Side-chain replacements in a nanobody modelled against an HPt domain-containing protein

Target, an HPt domain-containing protein from Gammaproteobacteria: MSQTAMDAGAFAEMKELMGSSFIEIITMCLQNLPEQLIQVEAAIKSQDADALFNVAHKMKSSCGSIGAFGLAKKIEVIELIGRDGTTNVSEQAYEELLSSATQVISILTAELATDGT

Starting nanobody: QVQLQESGGGLVAAGGSLRLSCAASGNTRNIIATGWYRQAPGKERELVASILLGGGTDYADSVKGRFTISRDNAKNTVYLAMASLKPEDTAVYYCAAGDLGNFRGITLSEEQVSYWGQGTQVTVSS

The predicted pose of the binder on its target:
């Protein structure tokens, strides 16, 4: 299992810095991330480079704010493809995006499971 | 569109081990969660274990420490290694997979399952 999707130090620092607001932020990320992945897939299918860029751009910003730097790097690959006016996302890049995103989803969900203790 | 084929079930004495396999074929690129459900006679189907594409795992409390789920990405196959088997583990075991469109969390809930296997019987004799 790769641990590169989330910078554990940055995630821990953000948790400490934000206190109760941290739970709201990661809850929002968990709610948004699956829908954004669906939007990426849809943009690739429809060959809509502008849509691909726009959704990837939003995703990258959200990931950076919680320390998900490895995921943000995978998203940036997608973002630049869309910015260049294409949707030529390789199968490997798409699989790496999904794999990295599910690592982040798992980490955020585990964090929410401990917040009531 | 996606087919799941289980193998590895059978009869085993209590305390024994089995390894179940679930091979996926077809258009699998959007499968992000795979896992195992089981249904014993007269009982509701329950999630046993699940694994996300990125490696996160979840287990039912009744199997923690005895069962291990794993994934071989090159073969598109998910395994359930079952150790220290008990008579109460006797059930039909179903492979289940969820695709991106149905995924809403960390576990593979029944509502999120997009594809089911046909099931394989595991019988643990006392």
């Amino acid at each position: 299992m790769s641990q590169t999707a989330m910078d554990a130090g940055a995630f821990a620092e953000m948790k400490e810095l934000m206190g109760s607001s941290f739970i709201e932020i990661i809850t929002m990320c968990l709610q948004n991330l699956p829908e954004q992945l669906i939007q990426v897939e849809a943009a690739i299918k429809s060959q809509d480079a502008d849509a691909l860029f726009n959704v990837a751009h939003k995703m990258k910003s959200s990931c950076g704010s919680i320390g998900a730097f490895g995921l943000a790097k995978k998203i940036e690959v997608i973002e630049l493809i869309g910015r260049d006016g294409t949707t030529n996302v390789s199968e490997q890049a798409y699989e790496e995006l999904l794999s990295s995103a599910t690592q982040v989803i798992s980490i955020l969900t585990a964090e929410l499971a401990t917040d009531g203790t | 569109q996606v087919q799941l084929q289980e193998s590895g079930g059978g009869l085993v004495a209590a305390g024994g081990s089995l390894r179940l396999s679930c091979a996926a074929s077809g258009n699998t690129r959007n499968i992000i969660a795979t896992g195992w459900y089981r249904q014993a006679p007269g009982k509701e189907r329950e999630l046993v274990a699940s694994i996300l594409l990125g490696g996160g795992t979840d287990y039912a409390d009744s199997v923690k420490g005895r069962f291990t789920i794993s994934r071989d990405n090159a073969k598109n196959t998910v395994y359930l290694a079952m150790a220290s088997l008990k008579p109460e583990d006797t059930a039909v075991y179903y492979c289940a997979a969820g695709d991106l469109g149905n995924f809403r969390g960390i576990t593979l809930s029944e509502e999120q399952v997009s594809y089911w296997g046909q099931g394989t019987q595991v019988t643990v004799s006392s």

The site was a helical surface spanning target P34 to A42 and Y94 to T109. Nanobody CDR1 reached target Y94, CDR2 lay against L98, S99 and T102, and CDR3 covered E35, L37, I38, I105, S106 and T109. Residues are numbered sequentially along each chain, without an antibody scheme.

All structures and binding effects described here were computed, not measured. Each design was built on and compared with the reference, the best design up to that point.

1. G56->S altered a CDR2 glycine that grazed target S106. The design underperformed by a wide margin in silico. No dependable pose emerged, and the original light contact did not explain the loss.

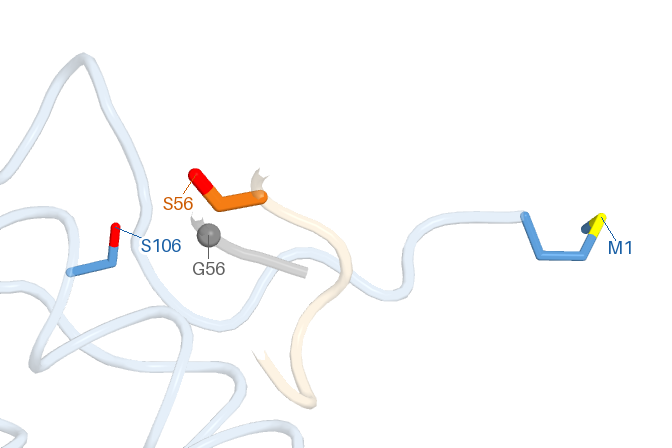
G56->S near target M1 and S106, with the old side chain gray, the new one orange and target residues blue. Each close-up shows one of several predicted models, with close polar atoms joined by dashes; some don't hold up in repeat predictions, and the text doesn't count them.

2. G54->T replaced the CDR2 glycine whose backbone hydrogen-bonded to target T102. A large loss was predicted. The complex could not be modelled with confidence, perhaps because a branched side chain crowded this close approach.

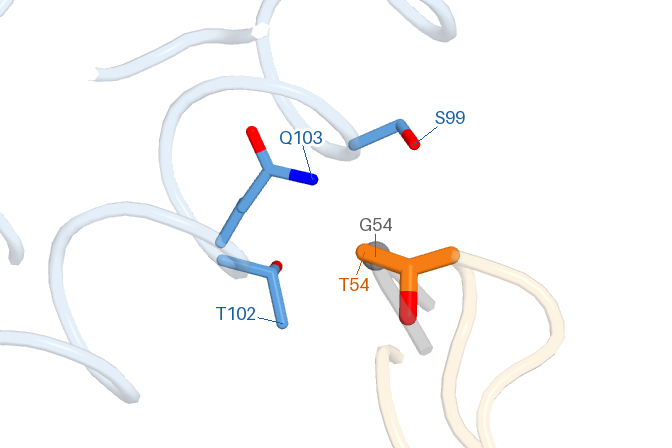
G54->T beside target S99, T102 and Q103.

3. D99->R reversed the charge of a CDR3 residue with no stable target contact. It was predicted to weaken binding greatly. The placement became uncertain, possibly through a change in loop shape.

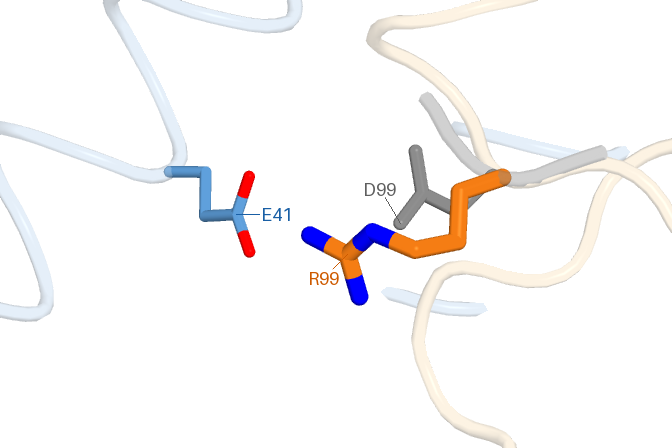
D99->R near target E41.

4. G55->D added an acidic side chain at a CDR2 position with no lasting target contact. The result was a large predicted loss. No reliable pose was found; the turn may depend on glycine's backbone freedom.

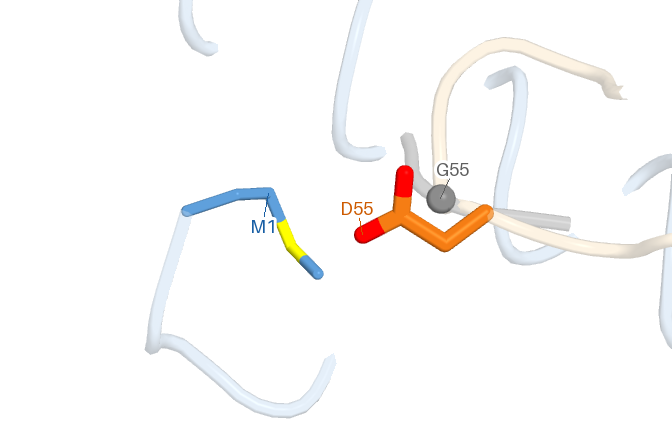
G55->D near target M1.

5. F103->Y added a hydroxyl to the CDR3 ring resting on target I105. This design underperformed badly in silico. Its pose was unresolved, and a polar group may be poorly suited to this nonpolar contact.

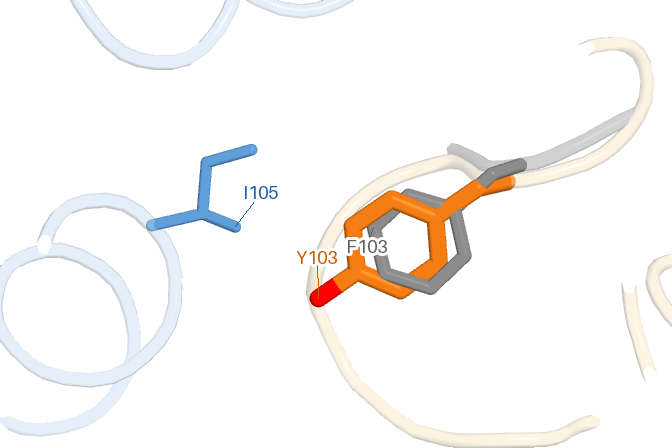
F103->Y beside target I105.

6. G101->Y placed an aromatic ring in CDR3 where glycine had only brushed target I38. The design outperformed the start in silico and became the reference. Y101 packed against I38 and hydrogen-bonded to target E41, suggesting that tyrosine suited adjacent nonpolar and acidic surfaces.

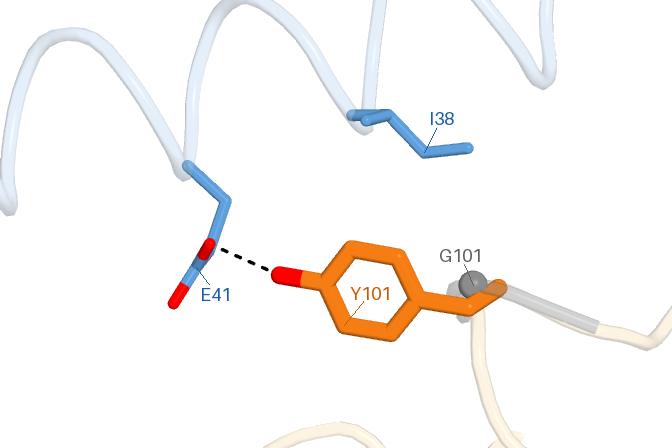
G101->Y with target I38 and E41.

7. R104->Y replaced a CDR3 arginine lying against target P34. A loss was predicted. Y104 held no stable contact, although nanobody Y101 gained packing on target E41, and F103 and I106 on target I105. Flexible, positive arginine probably suited this edge better, given the nearby target E35.

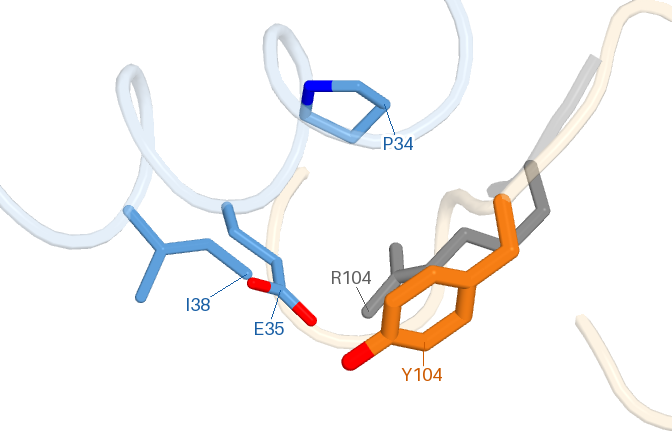
R104->Y near target P34, E35 and I38.

8. L53->V, G54->K and R104->S were combined. L53 had packed against target L98 and S99, G54 had skimmed S99, T102 and Q103, and R104 had rested on P34. The set was predicted to weaken binding sharply. It yielded no trustworthy pose, and the loss could not be assigned to one replacement.

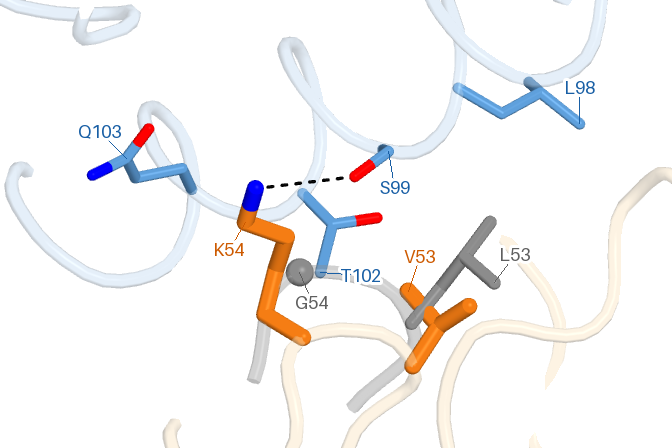
L53->V and G54->K with target L98, S99, T102 and Q103.

9. Y101->V removed the tyrosine that contacted target I38 and E41. A large predicted loss followed. The model did not settle on a pose, consistent with valine lacking both the ring's reach and its hydroxyl.

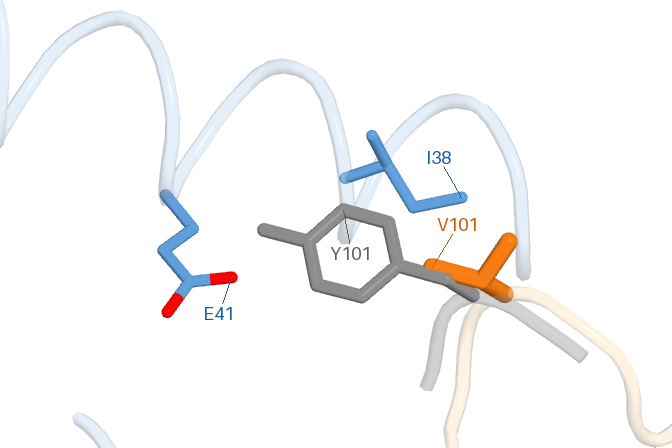
Y101->V beside target I38 and E41.

10. R29->S, L53->Y and F103->P spanned all three loops. R29 had formed a salt bridge with target E41 and packed on Y94, L53 had lain against L98 and S99, and F103 had no persistent contact in this reference. The design underperformed severely in silico. Its placement was unreliable; lost charge pairing, added bulk or a proline-constrained loop could each have contributed.

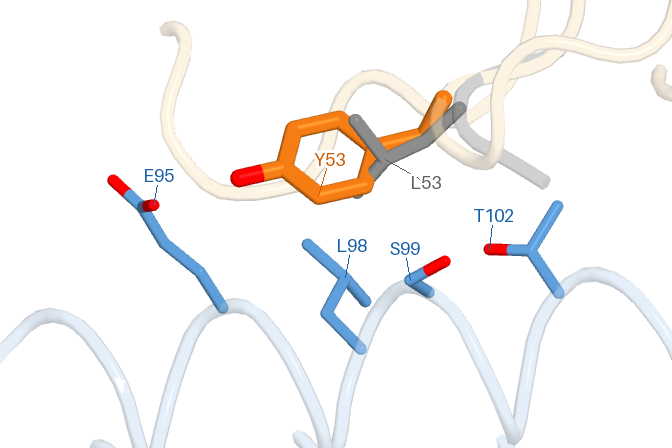
L53->Y with target E95, L98, S99 and T102.

11. I32->V, Y101->S and S109->G were introduced together. CDR1 I32 had lightly touched target L98 and T102, Y101 had engaged I38 and E41, and CDR3 S109 had no stable contact. The predicted loss was large. None of the new residues kept a hold on the target, although nanobody F103 gained packing on I105. Removing the tyrosine was a plausible cause but was not isolated here.

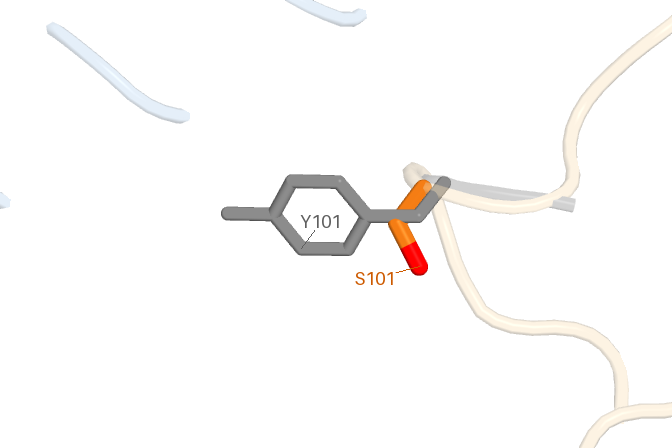
Y101->S, with the old binder laid onto the new pose and no target residue close enough to draw.

12. I32->V, G56->S and T107->V were combined. I32 had grazed target L98 and T102, while G56 and CDR3 T107 had no lasting contacts. The design gave a predicted gain and became the reference, retaining Y101. V32 packed on T102, S56 brushed target S106 and V107 made no stable contact, while the salt bridge from nanobody R29 to target E41 disappeared. No single replacement could be credited. The contrast with design 1 suggested that the effect of S56 depended on the surrounding sequence.

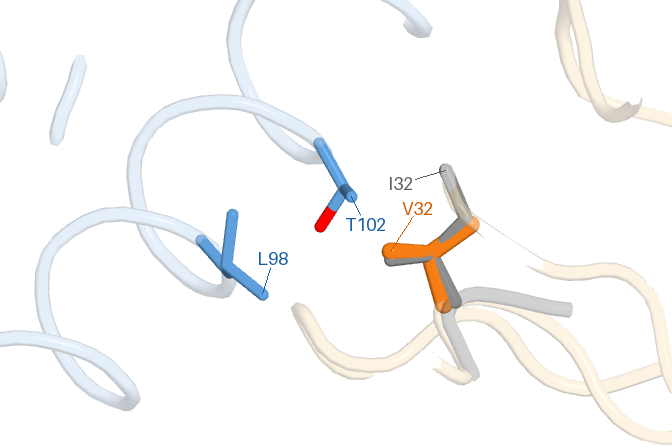
I32->V beside target L98 and T102.

13. G54->N, Y101->F and R104->V altered, respectively, the residue hydrogen-bonded to target T102, the ring contacting I38 and E41, and an arginine that now both touched P34 and formed a salt bridge with E35. Binding was predicted to weaken greatly. No credible pose emerged. Each replacement threatened a polar interaction, so the value of the tyrosine hydroxyl alone remained unknown.

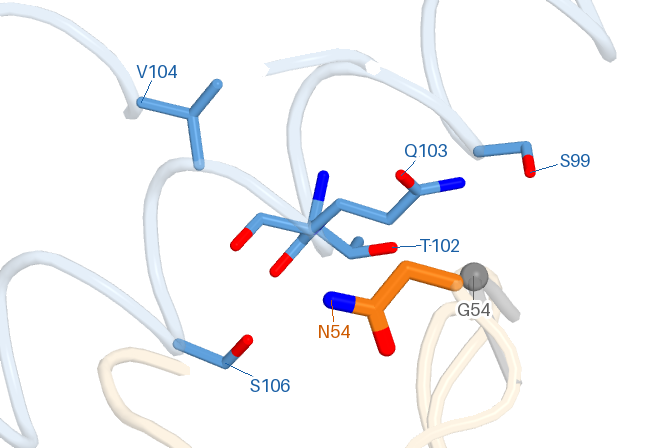
G54->N near target S99, T102 and Q103, with the variant laid onto the earlier design's pose.

14. G54->K alone put a long, charged side chain on the residue whose backbone bonded to target T102. It underperformed heavily in silico. The pose was indeterminate, as with every other replacement of G54, suggesting that this position had little room or required a glycine backbone conformation.

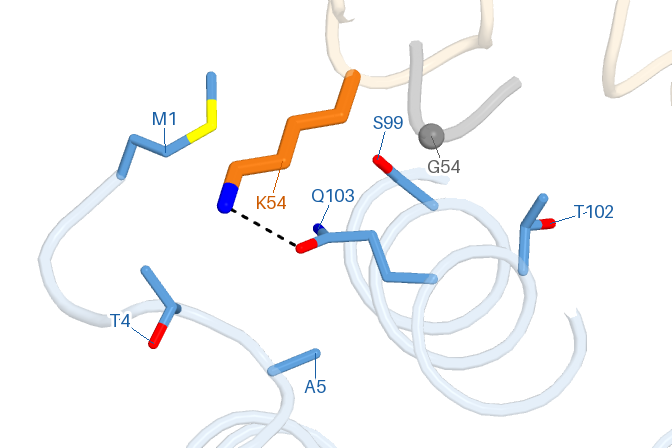
G54->K with target S99, T102 and Q103 among the surrounding residues.

15. L53->N, Y101->T and G105->K were made together. L53 had packed on target L98 and S99, Y101 had contacted I38 and E41, and CDR3 G105 had skimmed I105 and T109. A large loss was predicted. The nanobody could not be placed reliably, perhaps reflecting reduced nonpolar packing or crowding by lysine.

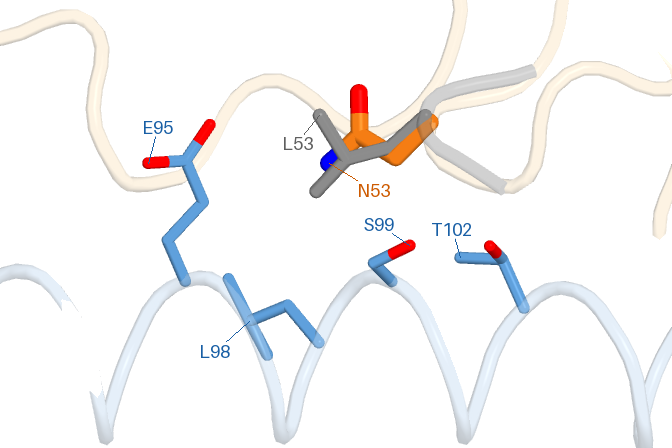
L53->N near target E95, L98, S99 and T102, with the variant laid onto the earlier design's pose.

16. G105->S added a small polar side chain where glycine had lightly touched target I105 and T109. It was predicted to strengthen binding and was kept. S105 itself made no stable contact. Elsewhere, nanobody N30 gained packing on target E41, L52 packed on T102 as V32 lost that contact, and S56 hydrogen-bonded to S106. The benefit was probably indirect, perhaps through a shift in how the loops sat.

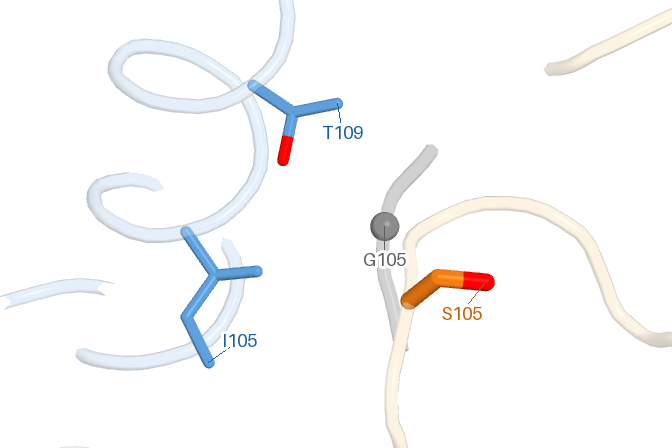
G105->S near target I105 and T109.

Design 16 was the best overall, carrying I32->V, G56->S, G101->Y, G105->S and T107->V. It far outperformed the start in silico, although its predicted interface was only moderately confident.

Final nanobody: QVQLQESGGGLVAAGGSLRLSCAASGNTRNIVATGWYRQAPGKERELVASILLGGSTDYADSVKGRFTISRDNAKNTVYLAMASLKPEDTAVYYCAAGDLYNFRSIVLSEEQVSYWGQGTQVTVSS

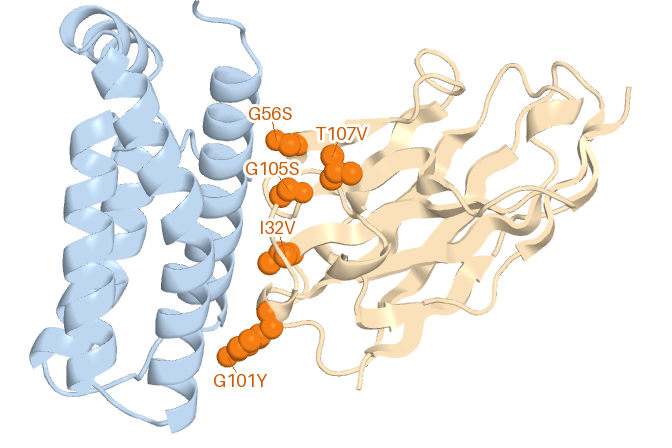
The final complex, with the target pale blue, the nanobody pale orange and side chains differing from the start as orange spheres.

The predictions favored nonpolar packing along the target helices, supported by hydrogen bonds. Nanobody Y101 had the clearest support, offering a ring to target I38 and a hydroxyl to E41. In the final model, nanobody L100 covered target L37, I38 and E41, L52 and L53 covered L98, S99 and T102, and F103 and I106 covered T102, I105, S106 and T109. Nanobody R29 packed on target Y94, N30 hydrogen-bonded to E41 and Y94, and S56 bonded to S106.

The predictions also favored glycine at nanobody position 54, its backbone bonded to target T102, along with arginine over tyrosine at 104 and serine over glycine at 105. They disfavored a side chain at 54, aspartate at 55, arginine at 99, valine at 101 and tyrosine at 103. Leucine at 53 was retained, although its alternatives were tested only in combination.